User: The target is a retrotransposon Copia-like N-terminal domain-containing protein from the NPAAA clade.

Target sequence: MAAPNNNSNLKELMEFNTNSHLPIKLSGTNYSAWYKQCSALLIASDLEGFVTGTKKCPPATIVTGETTSPNPDHSLWIRQDKLIYLALLGSYDSEARSVIATSDMSYDAWTSLARAFSN

Starting minibinder sequence: SLKLVIELDIPGKNLEDVYVVLKDLVKFIEEEKELGVEVEAFVSILFEDEETGEEKEVELDSKEAEKMVELLKEKGKDSSSIEEFEEIIEEVKN

A model of the two together, with the target as the first chain:
Amino acid sequence: MAAPNNNSNLKELMEFNTNSHLPIKLSGTNYSAWYKQCSALLIASDLEGFVTGTKKCPPATIVTGETTSPNPDHSLWIRQDKLIYLALLGSYDSEARSVIATSDMSYDAWTSLARAFSN
Amino acid sequence: SLKLVIELDIPGKNLEDVYVVLKDLVKFIEEEKELGVEVEAFVSILFEDEETGEEKEVELDSKEAEKMVELLKEKGKDSSSIEEFEEIIEEVKN
């Protein structure tokens, strides 16, 4: 679907892979170092809002007059969040993966890791 | 028409570690294909046997990742043995 979008910057997925760009894997003793490096990468890619929760998922539908149609910004947001989640899942050892495996979204995974490993 | 390339490195100390990541990757690939997106995945698994310190690194493409997910569902994921990891990989690659 090629609906017009007033903000063309929202139509592209940003690839994100912490394993390729960050040599540090999360462990029980290096959370602060990992957090700083991963945060810096997310900020550089303009993706930090996904893990902090400040970039909210757009509505699934758009209403124009009396017509309801799918919102492409929602689909893009979901796909972007899934890529970030996969990168987070791949950057950890088995203990950290157990913590985030019950999460469906990057915000929940990020928050659960902070709770489990920062203290 | 849109092509997405995914590169993913997976450190693992047991088959469950690897399965968790591969399962979600394969699901993501399937969902993107339903949207008409061509997806290419390059996965590097570094498996470490913590008892012996032995490590094995293997590269998988998306079809091999899919096969590995199915094999792990069938045979089980409750192993930290590098020998069992290598047996799974041999079957994936054949």

Advisor: Every structure and every change in binding described here is a computed prediction, not a measurement.

User: What does the substitution Ile6Tyr in the binder do?

Advisor: It ranks far worse than the starting design. Ile6, on the binder's first strand, rests against the target's Leu83, and with tyrosine the model finds no dependable way to dock the binder. A large ring with a polar tip probably fits poorly where a compact hydrocarbon side chain sits.

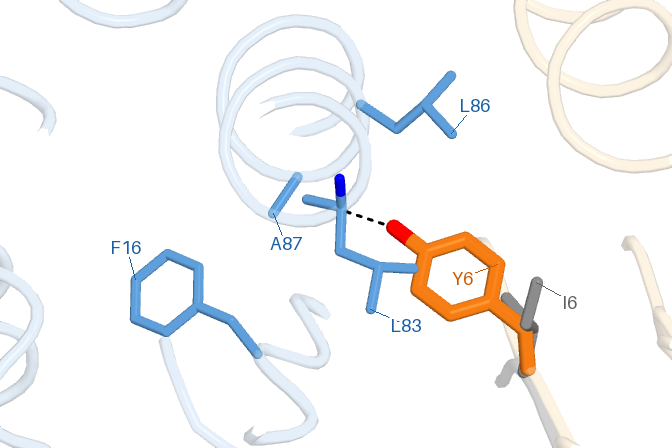
Ile6Tyr near the target's Phe16, Leu83, Leu86 and Ala87, with the old side chain gray, the new one orange and target residues blue. Throughout, dashed lines are the polar contacts of just the one model drawn; the description keeps to bonds found in a majority of the models.

User: How about Leu25Asn together with Glu32Arg?

Advisor: The predicted loss is large, and the binder's placement becomes uncertain. Both positions lie on its first helix, where Leu25 touches the target's Leu86 and Glu32 forms a salt bridge with the target's Arg79. The candidate makes a hydrophobic contact polar and sets like charges together, so either substitution could be responsible.

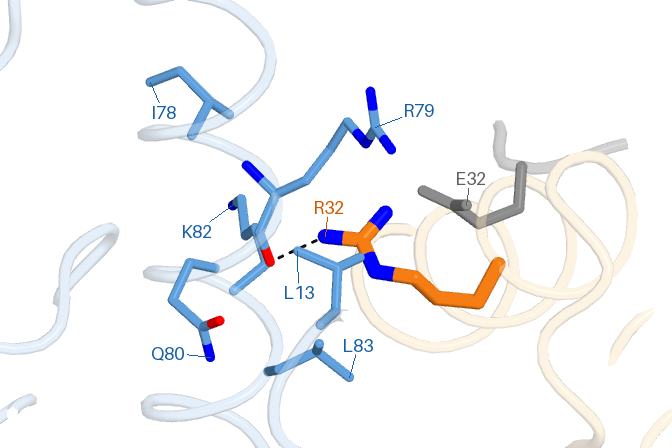
Glu32Arg with the target's Arg79, Lys82 and Leu83.

User: What happens with Pro11Val?

Advisor: Computed binding is essentially unchanged, so the starting design remains the running best. Pro11, on the first strand, hydrogen-bonds through its backbone to the target's Arg97. Valine gives that up and only grazes the target's Tyr92 and Asp93, while the binder's Glu7 picks up contact with the target's Asn19. These changes may roughly cancel.

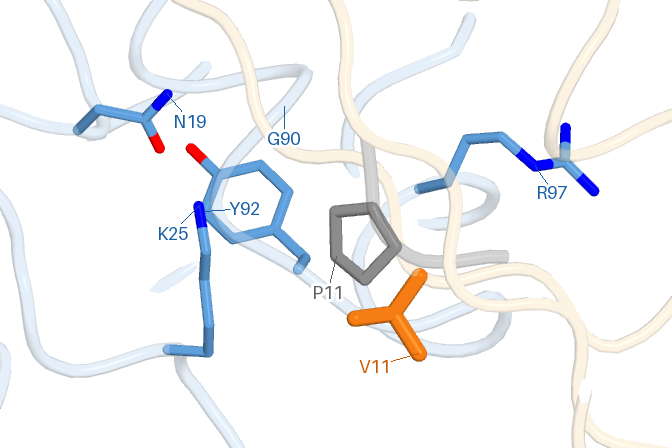
Pro11Val among the target's Lys25, Tyr92 and Arg97.

User: And Phe28Ile with Glu32Tyr?

Advisor: By the model, this candidate is much less likely to bind, and it has no reliable docked position. Phe28, on the first helix, lies against the target's Lys82, Leu83 and Leu86. Isoleucine offers less surface to cover them, and tyrosine at 32 has no negative charge for the target's Arg79. The pair does not reveal how much each matters.

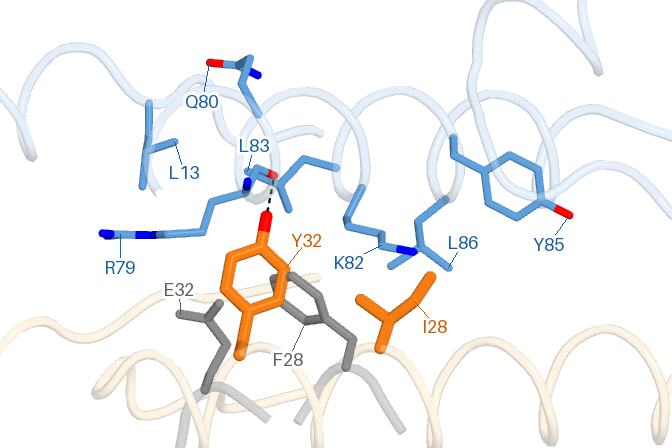
Phe28Ile and Glu32Tyr beside the target's Arg79, Lys82, Leu83 and Leu86.

User: What does Glu32Arg do alone?

Advisor: The modelled interface deteriorates sharply, leaving no trustworthy arrangement of the two proteins. The salt-bridge partner of the target's Arg79 is replaced by another positive charge, which presumably repels it. This substitution is enough to account for the earlier result with Leu25Asn, whose own effect stays unknown.

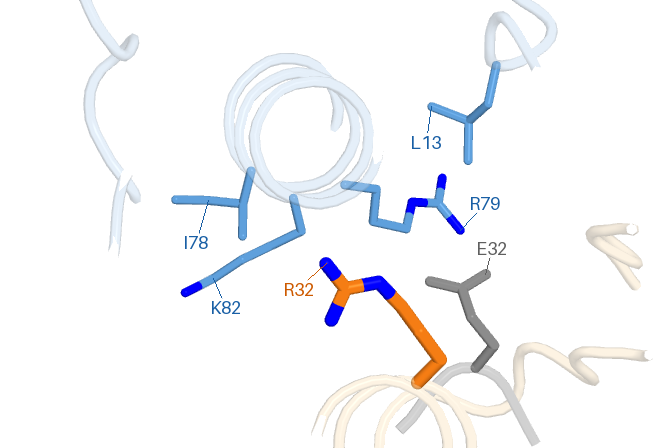
Glu32Arg near the target's Ile78, Arg79 and Lys82.

User: How does Glu7Leu with Val21Met fare?

Advisor: It ranks far worse, and the model cannot place the binder with any certainty. Glu7, on the first strand, only brushes the target's Asn17 and Ser20, while Val21, on the first helix, nestles against the target's Leu89, Gly90 and Arg97. Methionine may be too long for that spot, or leucine may suit the polar loop poorly.

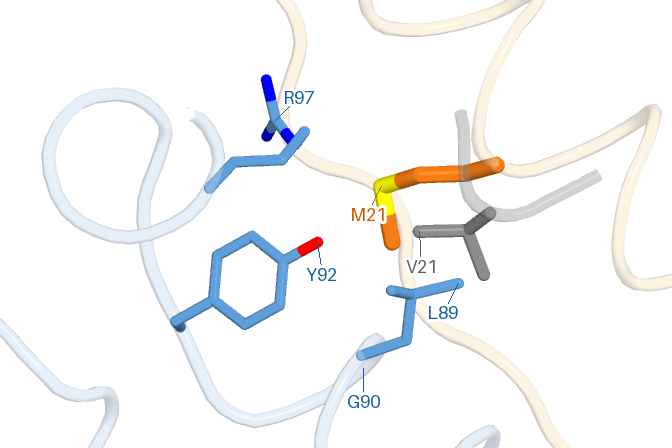
Val21Met facing the target's Leu89, Gly90 and Arg97.

User: What about Pro11Gln and Leu25Val together?

Advisor: They give a predicted gain, and the candidate becomes the running best. Gln11 keeps the backbone hydrogen bond to the target's Arg97, and the shorter Val25 touches the target's Leu86 only lightly. The binder shifts, bringing its Leu2 against the target's Arg79 and letting its Glu7 contact and hydrogen-bond to the target's Asn17. The gain may come from this reseating, but neither substitution can be credited separately.

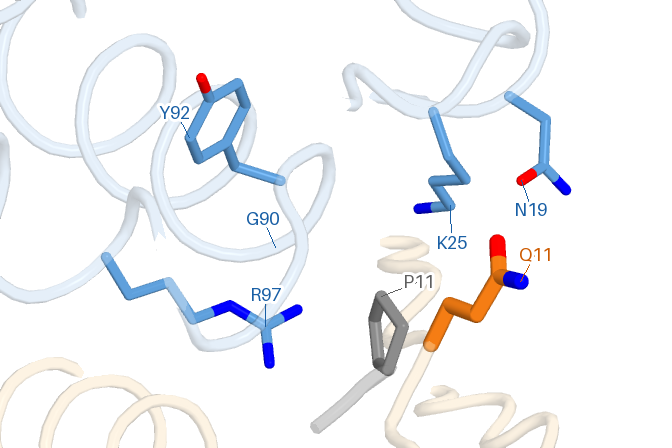
Pro11Gln with the target's Asn19, Lys25 and Arg97.

User: On that design, what do Ile6Ala and Val21Glu do?

Advisor: Computed binding falls steeply, with no convincing docked structure. Ile6 now just skims the target's Phe16 and Leu83, and alanine would reach less far. Val21 sits against the target's Leu89 and Arg97. Glutamate could in principle pair with that arginine, but it also brings a charge up to a leucine. Either substitution might cause the loss.

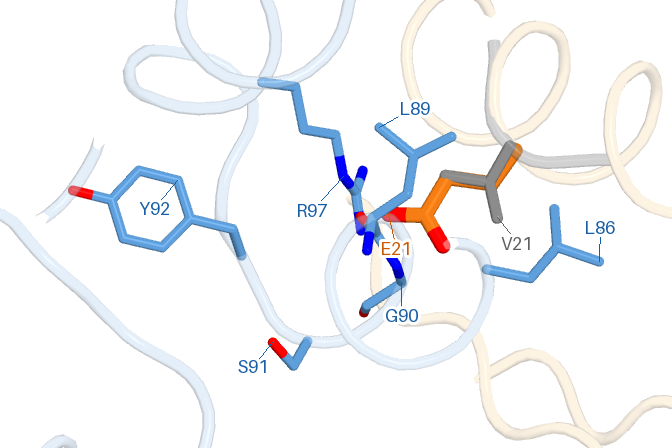
Val21Glu laid onto the earlier design's pose, near the target's Leu86, Leu89 and Arg97.

User: What is the effect of Leu4Phe?

Advisor: This candidate ranks far worse than the running best. On the first strand, phenylalanine meets the target's Met14 and Arg79 just as leucine does, but its neighbors change. The binder's Leu2 leaves Arg79, and its Glu7 loses a backbone hydrogen bond with the target's Thr18 and comes close to the like-charged Glu15. A new hydrogen bond from the binder's Asp24 to the target's Tyr85 does not compensate. The bulkier ring probably disturbs how the strand lies.

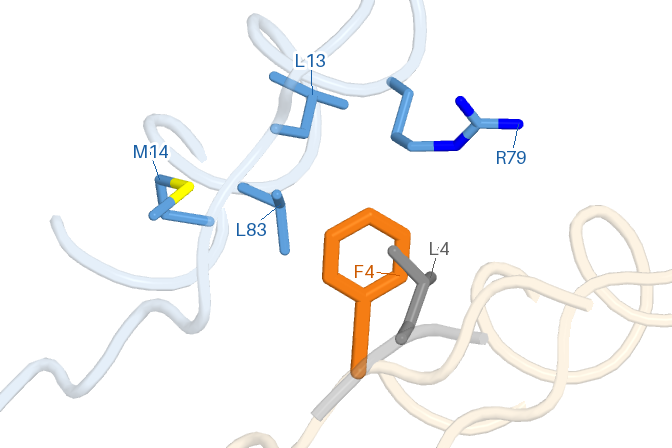
Leu4Phe among the target's Leu13, Met14, Arg79 and Leu83.

User: And Glu32Asp?

Advisor: The predicted loss is large, and the model no longer settles on a placement. Aspartate keeps the negative charge but is one carbon shorter. Glutamate both lies along the target's Arg79 and forms a salt bridge with it, so the result suggests that reach matters as well as charge.

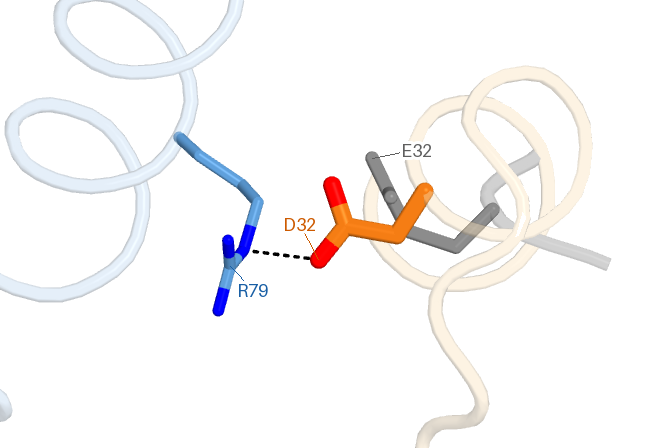
Glu32Asp opposite the target's Arg79.

User: What does Glu31Thr change?

Advisor: Computed binding goes down, though less severely. Glu31, on the first helix, forms a salt bridge with the target's Lys82, whereas the short, neutral threonine makes no lasting contact. The binder also moves: its Leu2 comes off the target's Arg79, and its Glu7 loses contact with the target's Asn17 and the backbone bond to Thr18. The salt bridge plausibly helps hold this orientation.

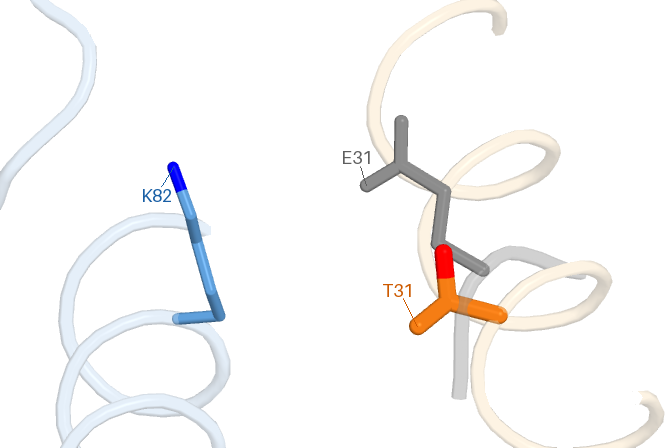
Glu31Thr and the target's Lys82.

User: How does Gly12Arg with Glu32Asp do?

Advisor: It is far less likely to bind, by the model, and its docking is uncertain. Gly12, on the binder's first strand, makes only glancing contact with the target's Arg97, so arginine could bring like charges together. But Glu32Asp, at the salt bridge to the target's Arg79, already gives a large predicted loss alone, so little can be learned about Gly12Arg.

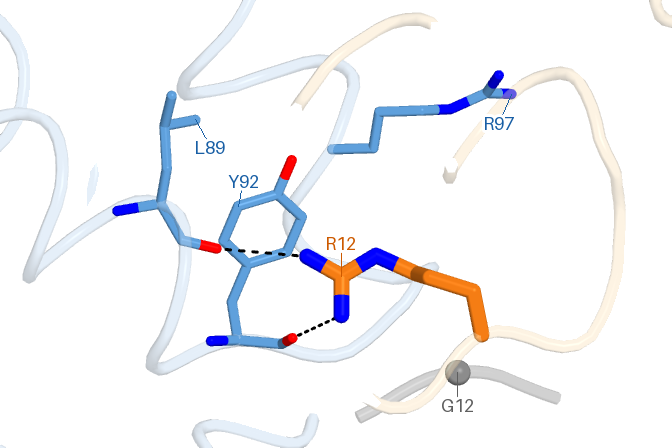
Gly12Arg near the target's Leu89, Tyr92 and Arg97.

User: What about Glu32Val?

Advisor: Again the modelled interface deteriorates badly, and no credible complex emerges. Valine is short and uncharged, so it cannot replace glutamate's salt bridge to the target's Arg79. A small hydrophobic side chain appears to be no substitute here.

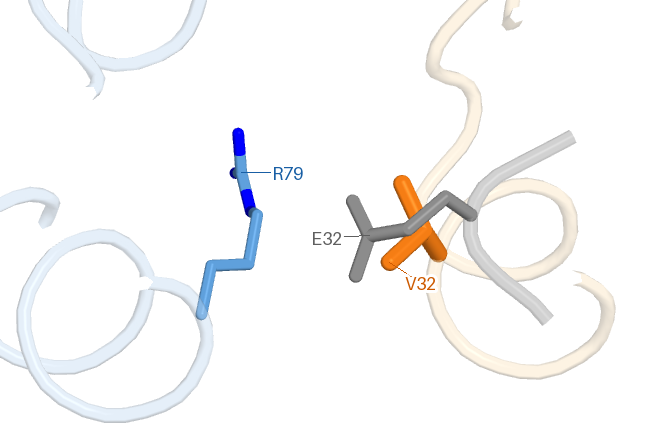
Glu32Val beside the target's Arg79.

User: And Glu32Ala?

Advisor: It ranks far worse too, without a dependable bound position. Alanine suits a helix and is unlikely to clash with anything, so this points to the missing interaction with the target's Arg79 as the cause. With the arginine, aspartate and valine results, it suggests a need for both length and negative charge.

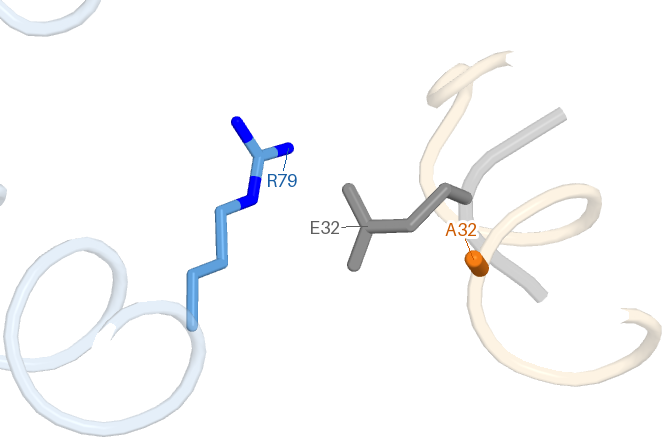
Glu32Ala across from the target's Arg79.

User: What happens with Leu4Val?

Advisor: The modelled interface improves, and this becomes the running best. Valine keeps leucine's contact with the target's Met14 and drops the one with Arg79, while the binder's Ile6 comes to rest more fully on the target's Leu83. Valine favors strands, and its smaller size may let this strand lie closer, which also fits the loss with phenylalanine.

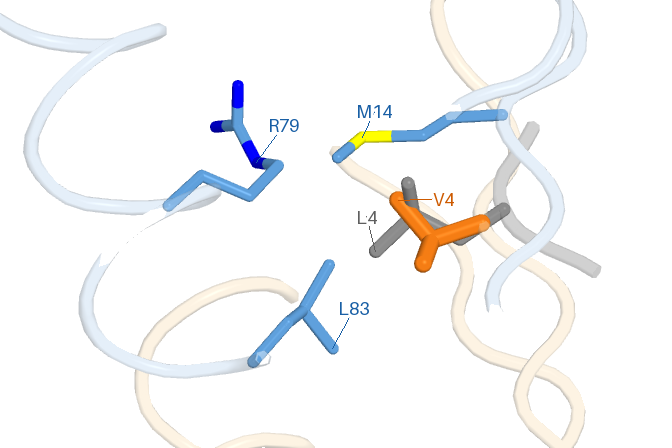
Leu4Val with the target's Met14, Arg79 and Leu83.

User: What does Glu7Asp do on top of that?

Advisor: Computed binding goes up, and the substitution is carried into the running best. Glu7 makes backbone hydrogen bonds with the target's Phe16 and Thr18, and touches and hydrogen-bonds to Asn17. Asp7 instead lies against Asn17 and Asn19, hydrogen-bonding to the latter.

The binder shifts as well. Its Val4 gains contact with the target's Leu13, its Asp9 with Asn19 and its Gln11 with Lys25. Meanwhile its Leu2 leaves the target's Arg79, and its Lys3 loses a backbone bond to Glu12 and contact with Leu13. The shorter acid seems to favor a different fit along this loop, though the contacts alone do not show why that fit wins.

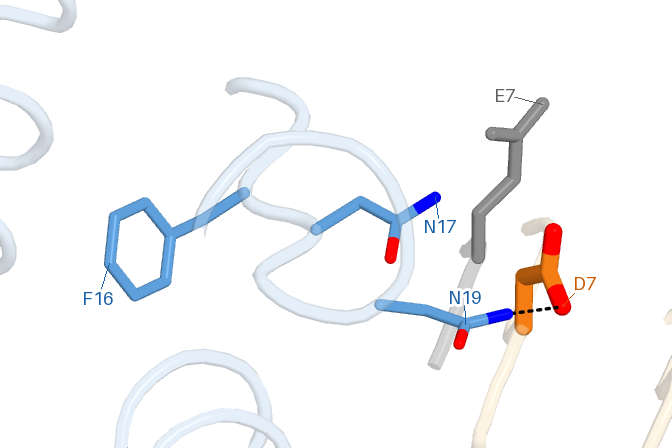
Glu7Asp by the target's Phe16, Asn17 and Asn19.

User: How about Gly12Ala?

Advisor: It probably ranks worse, though the result is uncertain, and it is not kept. Neither glycine nor alanine holds a steady contact with the target here. Elsewhere, the binder's Leu2 trades the target's Glu12 for Leu13 and Arg79, its Val4 gains Leu83, and its Leu35 loses Arg79. These exchanges offer no clear explanation.

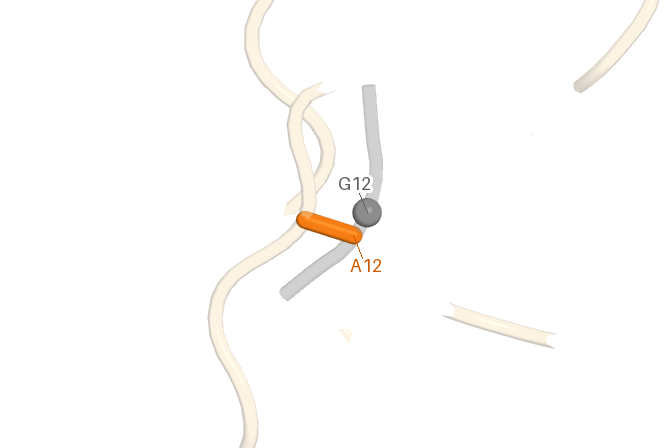
Gly12Ala, with no target residue close enough to be drawn.

User: And Leu35Glu?

Advisor: The result is a predicted loss, so the running best stands. Leu35, on the first helix, leans on the target's Arg79, and glutamate turns that into a salt bridge. The binder's Leu2 also reaches Arg79, its Lys3 makes a backbone bond with the target's Met14, and its Val4 moves from the target's Leu13 to Leu83. However, its Asp7 loses both contact and hydrogen bond with the target's Asn19. The new salt bridge may come at the cost of the strand's fit.

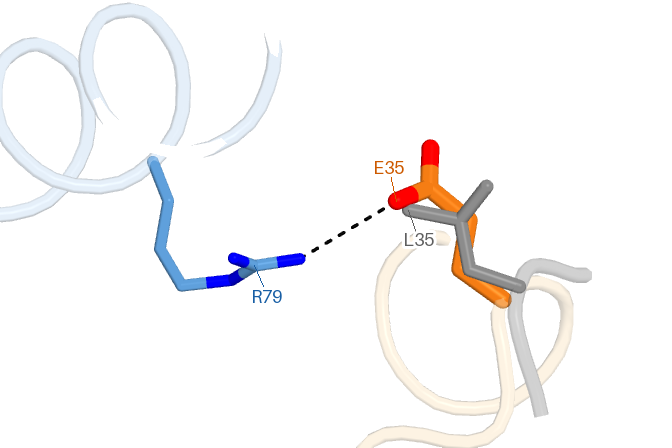
Leu35Glu next to the target's Arg79.

User: Which design is best overall, and what does this target want from a binder?

Advisor: The best carries Leu4Val, Glu7Asp, Pro11Gln and Leu25Val. It ranks far better than the start, and the model is confident in its interface.

Final sequence: SLKVVIDLDIQGKNLEDVYVVLKDVVKFIEEEKELGVEVEAFVSILFEDEETGEEKEVELDSKEAEKMVELLKEKGKDSSSIEEFEEIIEEVKN

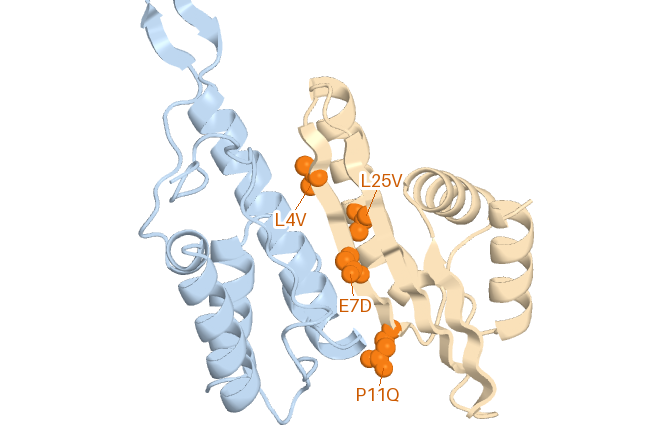
The whole final complex, with the target pale blue, the binder pale orange and side chains that differ from the start as orange spheres.

On the binder's first helix, the predictions most clearly favor Glu32, an acid long enough to pair with the target's Arg79. Leucine is preferred to another acid at 35. Glutamate is preferred to threonine at 31, although its salt bridge is not among the final design's main contacts.

The same helix supplies a hydrophobic face: Phe28 covers the target's Leu13, Lys82, Leu83 and Leu86, Val25 meets Leu86, and Val21 meets Leu89 and Arg97. These positions change only in paired substitutions, so their individual needs are less certain. The binder's Asp17 adds a hydrogen bond to the target's Ser94.

On the strand, the predictions favor a small hydrophobic Val4 against the target's Leu13, isoleucine over tyrosine at 6, and a short, polar Asp7 at the target's Asn17 and Asn19. Gln11 touches the target's Lys25 and bonds through its backbone to Arg97, while the binder's Leu2, Leu8 and Asp9 contact the target's Glu12, Ala87 and Asn19, respectively. Glycine is probably better left at 12.

The predictions argue against aromatic bulk at 4 or 6, against shortening, neutralizing or reversing the acid at 32, and against adding a salt bridge that costs the strand its hold on the target's loop.